Reading an antibody's fit to a DUF7344 domain-containing protein

The target is a DUF7344 domain-containing protein from Natrinema, and the sequence shown may be one domain of it. The surface the antibody covers is mostly polar and charged. At its centre is the loop Ser36 to Asn39, with the acidic residues Asp37 and Glu38. Beside it lie Leu33, Asp34 and Arg35, and a helix offering Ala45, Glu48, Leu49 and Lys52. Strand residues Gln93 and Arg95, the loop Thr98 to Leu101, and Arg106 complete the patch.

Target sequence: MTDSTAKQRASIPSDSVLSAVASEHRRAVLRSLDRSDENAIAVSALTELVAKALRNGAVPDDERRRIRTALHHIHLPKLEDFGLLSYDIETGQVRAATGGLDADLRALIMPHDIRE

The binder is an antibody Fv. Its residues are numbered sequentially along each chain, not by an antibody scheme.

Starting design: VH: QVQLKQSDAELVKPGASVKISCKASGYTFTSNKMHWVKQKPEQGLDWIGYINTDTGETKYNEKFKDKVTLTADKSSSTASMHLNSLTSEDSAVYFCKRVDNNIEYWGQGTTLTVSS VL: DILMTQSHKFMSTSVGDRVSITCKASQDVVFQVAWYQQKPGRSPKVLIYSATNRQTGVPDRFTGSGSGTDFTLTISNVQSEDLTDYFCQQRYYFPRTFGVGTKLELK

Folding the sequences together gives this model.
């Protein structure tokens, strides 16, 4: 029996999906994988693409290092836990999960400033 | 060793359909996207699209969306491109390619000639 | 679609010279440009990826430079086997797009 104040919301993504894409870093990672000609991207290349997505123009070296550290310790492991990618720490390769992104998830990761 | 072997040259009449195949060997077929490229004589290269050989997900250049259908058969390690409603503008060499760690492997090309 | 402009369809040079082939993207493609060489009757071959990275087996006389919208392939000490076609490609946006190519010819 649902609560009388329960919200019957159509087509709301699961809490786990919303948590996975709540970060600009994680959205940028998923977009980069989706745009790639390969199934995998090196962490060094991902760091540059994420840095560009977060800033227009040059990215200071200390900010680049901070982004790489956050990807390595926080964002890539979190996306891997949700089954959206695999991260091979020894090779530094990030690989999109088998099955790829569905249309709903792909829509959620789009940058706001390129949507109408 | 990695090899992409494409089907033989085709001579077809306008209005017909054709299937160009690309058989992969020497690697795990489902580990990479398969890309297709068109090259007309005296003209540049056109990227047609790719298929994710594991998931079946496709991405098409809008220019070819209504012309081309990409498929992949895991059991035979073969990617295929179907072209419909052929015209003289479809006469070209068509390549398949895979990209793995920035190394590119290209098929030998398949020449399609559409002649009335 | 991103237009990749190679300003010269033909360039003349001599063996031993240094030549630079340019490519301009209509929008910022960051560093996502590749340079291809293609000999007659053959498949294209990657020389440079990510604007500056030389592909395995490519002689060090081939150098890529640039970022954003302006990219250059430089061939130092041109050899006779280098007298063929060169294309740039952007890999940041879909669809992937190529320059129309530059044919390097003997002067």
């Amino acid at each position: 029996m649902t609560d009388s104040t329960a919200k019957q919301r159509a087509s709301i993504p699961s809490d786990s999906v919303l948590s996975a894409v709540a970060s600009e870093h994680r959205r940028a990672v998923l977009r980069s994988l989706d745009r790639s000609d390969e199934n995998a991207i090196a962490v060094s290349a991902l760091t540059e693409l994420v840095a560009k997505a977060l800033r227009n123009g040059a990215v200071p070296d200390d900010e680049r290092r901070r982004i790489r550290t956050a990807l390595h310790h926080i964002h890539l492991p979190k996306l891997e836990d949700f089954g959206l990618l695999s991260y091979d720490i020894e090779t530094g390769q990030v690989r999109a999960a088998t099955g790829g992104l569905d249309a709903d998830l792909r829509a959620l990761i789009m940058p706001h400033d390129i949507r109408e | 060793q990695v090899q992409l072997k494409q089907s033989d040259a085709e001579l077809v009449k306008p209005g017909a359909s054709v299937k160009i195949s690309c058989k992969a060997s020497g690697y795990t077929f489902t580990s990479n996207k398969m890309h297709w490229v068109k090259q007309k004589p005296e003209q540049g290269l056109d990227w047609i699209g790719y298929i994710n050989t594991d998931t079946g997900e496709t991405k098409y250049n809008e220019k070819f969306k209504d012309k081309v259908t990409l498929t992949a058969d895991k059991s035979s390690s073969t990617a295929s491109m179907h072209l419909n409603s052929l015209t003289s503008e479809d006469s070209a060499v068509y390549f398949c390619k895979r990209v793995d760690n920035n190394i590119e492997y290209w098929g030998q090309g398949t020449t399609l000639t559409v002649s009335s | 679609d991103i237009l990749m402009t190679q300003s010269h369809k033909f360039m003349s040079t001599s063996v031993g010279d240094r030549v630079s082939i340019t490519c301009k993207a209509s929008q910022d493609v960051v560093f996502q440009v590749a340079w291809y060489q293609q000999k007659p009757g053959r498949s294209p071959k990657v020389l440079i990826y990510s604007a500056t990275n030389r592909q395995t087996g490519v002689p060090d006389r081939f150098t890529g430079s640039g970022s954003g919208t302006d990219f250059t392939l430089t061939i130092s000490n041109v050899q006779s086997e280098d007298l063929t076609d060169y294309f740039c490609q952007q890999r940041y946006y879909f669809p992937r797009t190529f320059g129309v190519g530059t044919k390097l010819e003997l002067k």

Structures and rankings alike are computed, taken from a model's own judgement of the interface; nothing here has been measured. Each variant is compared with the current lead and replaces it only by ranking higher; otherwise its mutations are dropped.

1. What happens when heavy-chain Y50M and N101L are combined with light-chain Y92F and F94W? In the starting design, heavy-chain Tyr50 only grazes target Asp34, while Asn101 makes a backbone hydrogen bond to Glu38. Light-chain Tyr92 hydrogen-bonds to Arg35 and packs on Leu49, and Phe94 packs on Arg35. Result: The variant ranks lower, so the starting design remains the current lead. Leu101 keeps the backbone bond and adds packing on Gln93, and Trp94 still covers Arg35, but Phe92 has only a faint contact with Arg35. Phenylalanine lacks tyrosine's hydroxyl, which may be part of the cost.

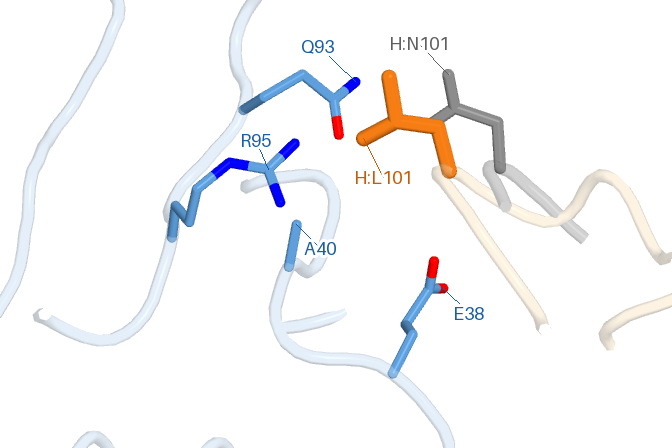
Close-up of heavy-chain N101L, old side chain gray and new one orange, with target residues Glu38, Ala40, Gln93 and Arg95 in blue. Throughout, dashed lines are the polar contacts of just the one model drawn; the discussion ignores those that don't recur across predictions.

2. Can the interface spare several contacts at once? This variant carries heavy-chain V99L and D100G with light-chain D28V and F94A. Val99 packs on target Glu38, Asp100 sits near that same residue with a like charge, light-chain Asp28 forms a salt bridge with Lys52, and Phe94 packs on Arg35. Result: It ranks about level, and the current lead stays. The pose shifts: Leu99 now packs on Asp37, Gly100 lies close to Glu38, and Val28 and Ala94 hold nothing steadily. Heavy-chain Thr30, Ser31 and Lys33 gain backbone bonds to the Asp37 to Asn39 stretch, while the His35 and Asn102 bonds disappear. These exchanges may roughly cancel.

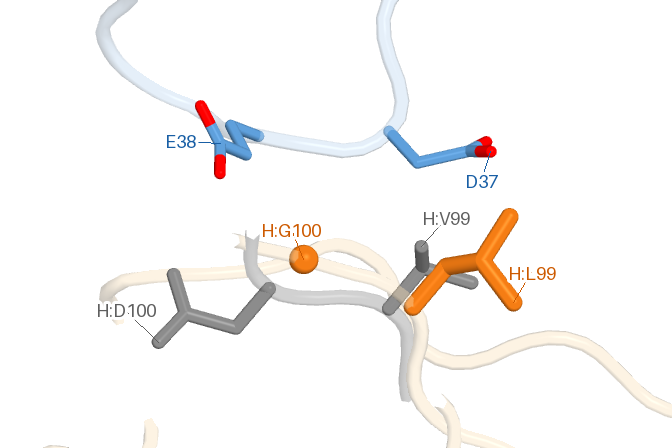
Close-up of heavy-chain V99L and D100G, the old binder laid onto the new pose, with target residues Asp37 and Glu38.

3. How do smaller side chains fare at heavy-chain Y50V and E57S, alongside heavy-chain N101D and light-chain Y92I? Tyr50 grazes target Asp34; Glu57 forms a salt bridge with Arg106 but also sits near acidic Asp34. Asn101 bonds to Glu38 through its backbone, and light-chain Tyr92 reaches Arg35 and Leu49. Result: This one ranks lower and is set aside. Val50 has no steady contact, Ser57 only grazes Arg106, and Asp101 keeps its backbone bond. Ile92 still packs on Leu49 but loses Arg35, plausibly because its side chain is purely hydrocarbon.

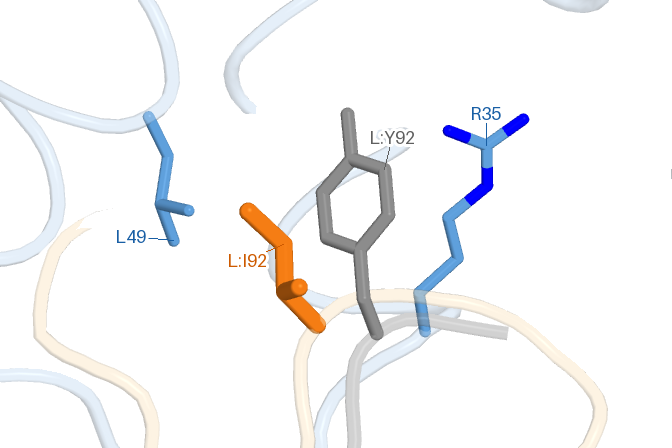
Close-up of light-chain Y92I, with target residues Arg35 and Leu49.

4. What if the light chain is trimmed at three places, F31I, Y92A and R96T, together with heavy-chain Y50N? Light-chain Phe31 packs on target Glu48, and Tyr92 on Leu49 while bonding to Arg35. Arg96 hydrogen-bonds to the backbone of Arg35 and forms a salt bridge with Asp37. Heavy-chain Tyr50 has its light contact with Asp34. Result: The variant ranks far lower, and the current lead is unchanged. The model cannot settle on a placement, so no new contacts can be read. Threonine carries no charge to pair with Asp37, one likely contributor among four mutations.

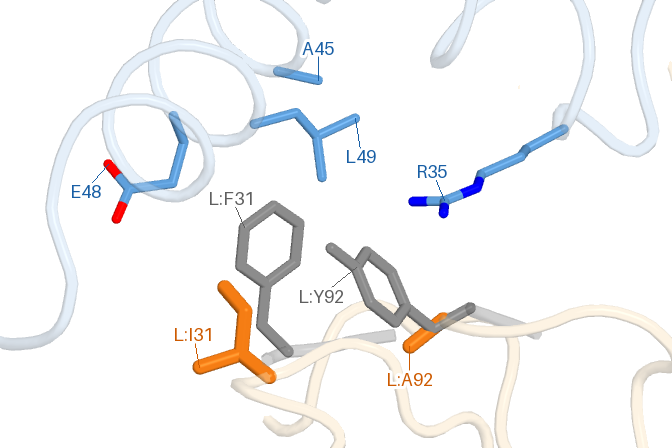
Close-up of light-chain F31I and Y92A, the variant laid onto the earlier design's pose, with target residues Arg35, Ala45, Glu48 and Leu49.

5. Does a large aromatic ring serve in place of light-chain Arg96? Here R96Y is paired with light-chain Y92I. Arg96 holds the backbone of target Arg35 and the charge of Asp37; Tyr92 contacts Arg35 and Leu49. Result: It ranks far lower, again without a trustworthy placement, and neither mutation is kept. Tyrosine has size and polarity but not arginine's positive charge, which may matter beside Asp37. The pair was not separated.

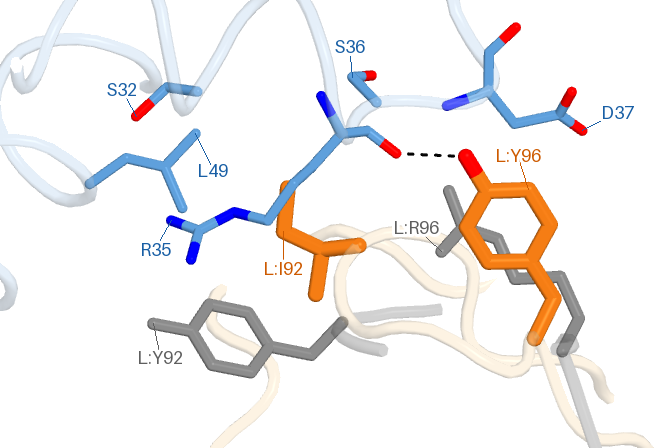
Close-up of light-chain R96Y and Y92I, with target residues Ser32, Arg35, Ser36, Asp37 and Leu49.

6. What do two heavy-chain mutations, D54S and N102H, change? Asp54 has no steady contact with the target, and Asn102 makes a backbone hydrogen bond to Glu38. Result: The variant ranks higher and becomes the current lead, carrying both mutations forward. Ser54 lies lightly against Gly99, His102 hydrogen-bonds to Glu38, and light-chain Tyr92 now bonds to Arg35 through its backbone. Histidine can carry positive charge, which would suit acidic Glu38, but the two mutations were not tested apart.

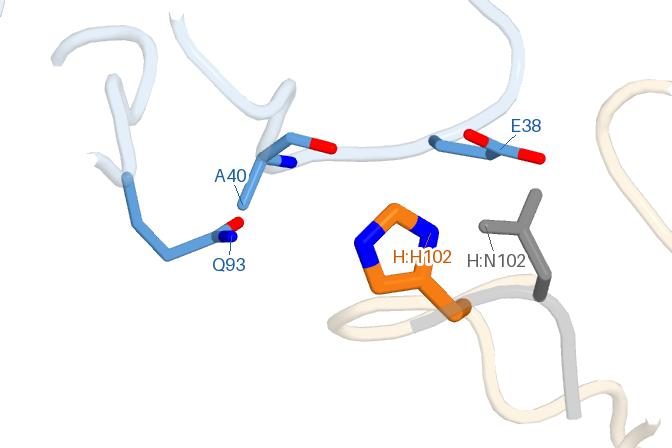
Close-up of heavy-chain N102H, with target residues Glu38, Ala40 and Gln93.

7. Can light-chain F31G be balanced by a bigger ring, Y92W? In the current lead, Phe31 packs on target Ala45, Glu48 and Leu49, while Tyr92 packs on Leu49 and bonds to Arg35 through its backbone. Result: The pair ranks lower and is dropped. Trp92 keeps the backbone bond and packs on Arg35, but Gly31 merely approaches Lys52. Contacts from heavy-chain Thr55 and His102 and light-chain Asp28 also vanish. Glycine has no side chain to cover the helix, a probable part of the loss.

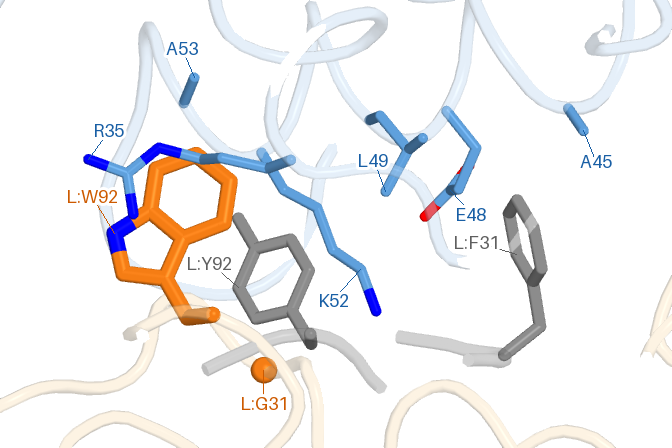
Close-up of light-chain Y92W and F31G, with target residues Arg35, Ala45, Glu48, Leu49, Lys52 and Ala53.

8. How does the lead respond to heavy-chain T55S, V99T and H102F with light-chain R96G? Thr55 packs on target Gly99, Val99 on Glu38, and His102 hydrogen-bonds to Glu38; light-chain Arg96 holds Arg35's backbone and Asp37. Result: It ranks far lower, and the current lead stands. The binder's position becomes too uncertain to read contacts. Glycine removes the charge that pairs with Asp37, a likely factor, though not an isolated one.

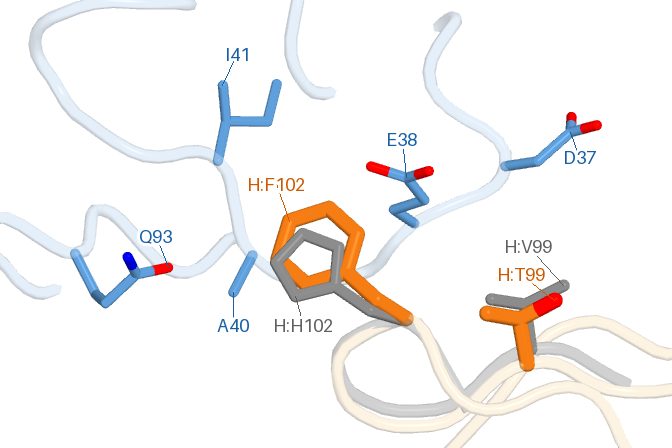
Close-up of heavy-chain H102F and V99T, the variant laid onto the earlier design's pose, with target residues Asp37, Glu38, Ala40, Ile41 and Gln93.

9. Would a large ring at heavy-chain S54F help, tried with heavy-chain N52P and light-chain R91Y and F94S? Ser54 touches target Gly99 lightly, Asn52 has no steady contact, light-chain Arg91 is only near Asp37, and Phe94 packs on Arg35. Result: This variant ranks lower, leaving the lead as it was. Phe54 does pack on Thr98 and Gly99, Pro52 touches nothing, Tyr91 stays near Asp37, and Ser94 loses Arg35. The contacts do not settle the cause, since F94A lost the same packing in a variant that held level.

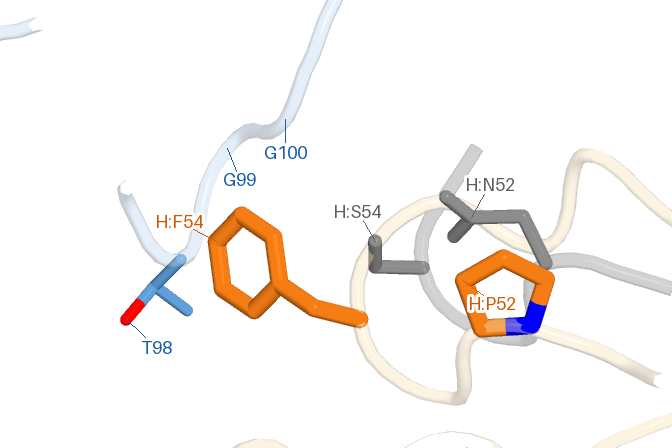
Close-up of heavy-chain S54F and N52P, with target residues Thr98, Gly99 and Gly100.

10. Is light-chain Arg96 replaceable by tryptophan, R96W, when D28E is made beside it? Asp28 packs on and forms a salt bridge with target Lys52; Arg96 bonds to Arg35's backbone and pairs with Asp37. Result: The variant ranks far lower, so both mutations are discarded. Trp96 packs on Ser36 and Asp37, while Glu28 hardly meets Lys52 despite keeping its charge. Heavy-chain Asn32 gains packing on Glu38, but heavy-chain Asp100 and Glu104 come near Glu38 and Asp37 with like charges. An uncharged ring probably cannot replace the pairing with Asp37.

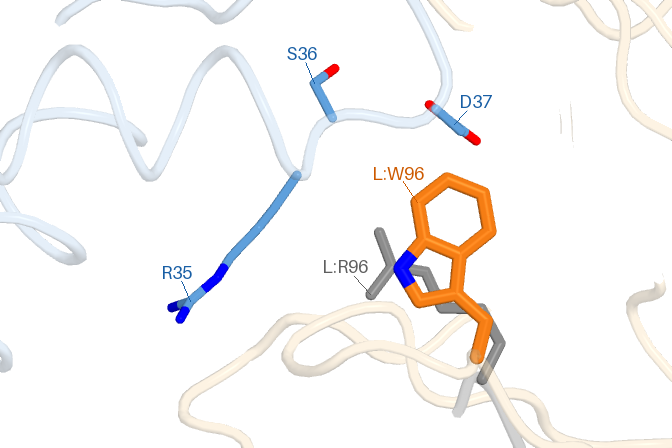
Close-up of light-chain R96W, with target residues Arg35, Ser36 and Asp37.

11. What follows from greasy replacements at heavy-chain E57I and light-chain F31L? Glu57 forms a salt bridge with target Arg106, and Phe31 packs on Ala45, Glu48 and Leu49. Result: The ranking is about level, and the current lead is retained. Ile57 has slight contact with Leu101 and Arg106, Leu31 has none that is steady, and light-chain Arg96 comes near Arg35 with a like charge. The contacts look poorer, yet they do not explain why the ranking holds.

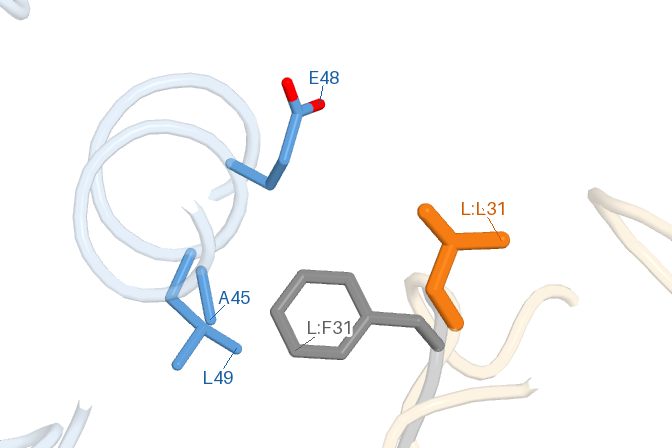
Close-up of light-chain F31L, with target residues Ala45, Glu48 and Leu49.

12. Can charge be rearranged across the heavy chain with F29R, K33H, V99T and N101D? Phe29 has no steady contact; Lys33 hydrogen-bonds to the backbone of target Asp34 and Ser36, Val99 packs on Glu38, and Asn101 hydrogen-bonds to Arg95. Result: It ranks about level, so nothing is carried forward. Arg29 still touches nothing, His33 has only weak contact, and Thr99 keeps the packing. Asp101 forms a salt bridge with Arg95 and a backbone bond to Asn39. Heavy-chain Lys97 and light-chain Arg91 pair with Asp37, and His102 bonds to Gln93. New opposite-charge pairs may offset the loss at Lys33.

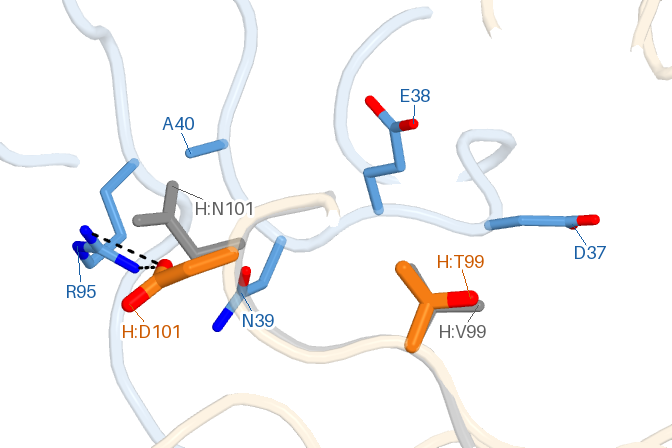
Close-up of heavy-chain N101D and V99T, with target residues Asp37, Glu38, Asn39, Ala40 and Arg95.

13. What do heavy-chain T53P, T55N and E57D do with light-chain V30L? Thr53 makes no steady contact, Thr55 packs on target Gly99, Glu57 forms a salt bridge with Arg106, and light-chain Val30 packs on Leu49 and Lys52. Result: The variant ranks higher and becomes the current lead, with all four mutations kept. Asn55 still packs on Gly99 and adds a hydrogen bond to its backbone; Asp57 preserves the salt bridge. Leu30 packs on Lys52, Pro53 touches nothing, and heavy-chain Tyr50 gains a bond to Asp34's backbone. Light-chain Gln32 and Tyr92 each lose a contact. Asparagine's polar side chain suits exposed backbone, but its share of the gain is unknown.

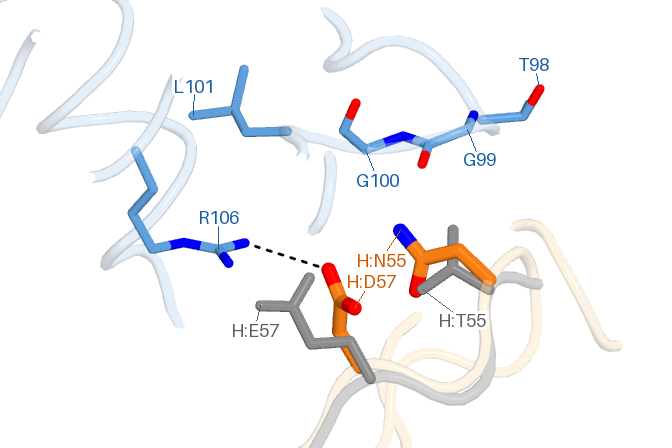
Close-up of heavy-chain T55N and E57D, the old binder laid onto the new pose, with target residues Thr98, Gly99, Gly100, Leu101 and Arg106.

14. How much alteration does this region accept through heavy-chain N32P, N55D and D57P, with light-chain F94W? Asn32 lightly touches target Asn39, Asn55 bonds to and packs on Gly99, Asp57 pairs with Arg106, and light-chain Phe94 packs on Arg35. Result: It ranks far lower, and the current lead holds. Pro32 and Trp94 keep their contacts, but Asp55 packs on Thr98 instead, and Pro57 touches nothing. Heavy-chain Tyr50 and Ser54 also lose hydrogen bonds. Losing several polar contacts together may be the problem; E57I gave up the salt bridge yet held level.

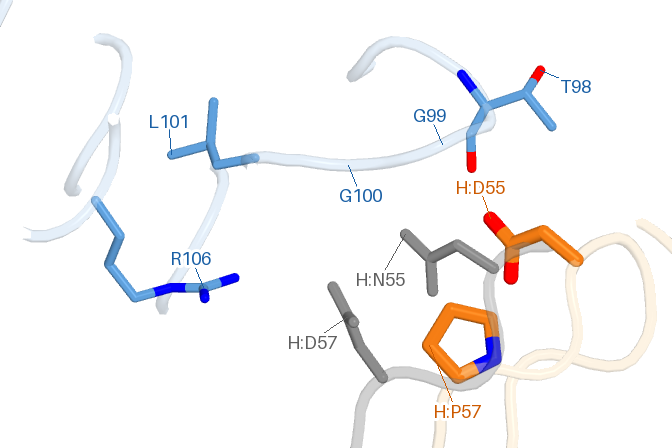
Close-up of heavy-chain N55D and D57P, with target residues Thr98, Gly99, Gly100, Leu101 and Arg106.

15. What if charge is reversed at light-chain R96E, alongside light-chain R91Y and Y92F and heavy-chain N55R? Arg96 bonds to target Arg35's backbone and pairs with Asp37, Arg91 is near Asp37, Tyr92 packs on Leu49, and Asn55 holds Gly99. Result: The variant ranks far lower and is rejected, with no reliable placement from which to read contacts. Glutamate would set a negative charge against Asp37, a likely source of repulsion, although the other three mutations may contribute.

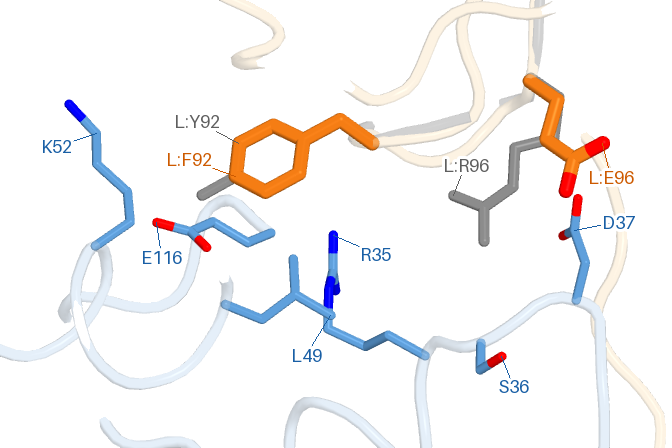
Close-up of light-chain Y92F and R96E, the variant laid onto the earlier design's pose, with target residues Arg35, Ser36, Asp37, Leu49, Lys52 and Glu116.

The overall best is therefore the lead from variant 13. It carries heavy-chain T53P, D54S, T55N, E57D and N102H and light-chain V30L, and it ranks far higher than the starting design. The model is moderately confident in its interface.

Final design: VH: QVQLKQSDAELVKPGASVKISCKASGYTFTSNKMHWVKQKPEQGLDWIGYINPSNGDTKYNEKFKDKVTLTADKSSSTASMHLNSLTSEDSAVYFCKRVDNHIEYWGQGTTLTVSS VL: DILMTQSHKFMSTSVGDRVSITCKASQDVLFQVAWYQQKPGRSPKVLIYSATNRQTGVPDRFTGSGSGTDFTLTISNVQSEDLTDYFCQQRYYFPRTFGVGTKLELK

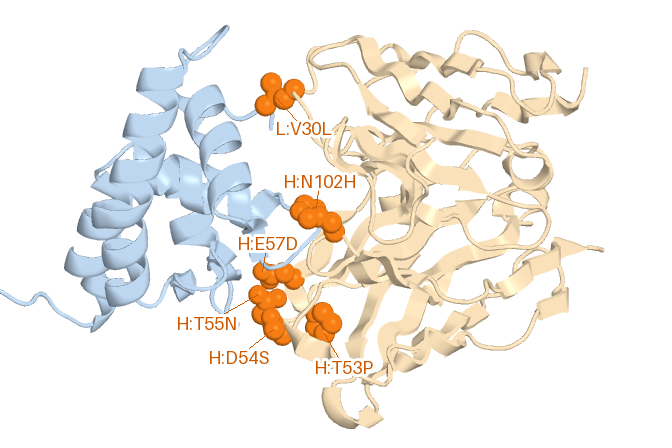
The whole final complex, target pale blue and binder pale orange, with side chains that differ from the start shown as orange spheres.

What does this target want from a binder? The predictions favor, most consistently, a positively charged arginine at light-chain 96, facing Asp37: threonine, tyrosine, glycine, tryptophan and glutamate all came with large drops, though always in company. They also favor tyrosine at light-chain 92, beside Arg35 and Leu49, since no replacement there ranked level or higher. At heavy-chain 55, a small polar asparagine suits the Gly99 backbone, whereas serine, aspartate and arginine appeared in variants that fell sharply. An acidic residue at heavy-chain 57 can pair with Arg106, yet isoleucine held level, so that pairing looks helpful rather than essential. Histidine at heavy-chain 102 and serine at 54 are favored as a pair; phenylalanine at either came with a decline. Heavy-chain 99 tolerates leucine or threonine in some settings, and light-chain 31 tolerates leucine but not clearly glycine. Above all, avoid removing or reversing the charge opposite Asp37, and do not assume that added aromatic bulk makes up for a lost polar contact.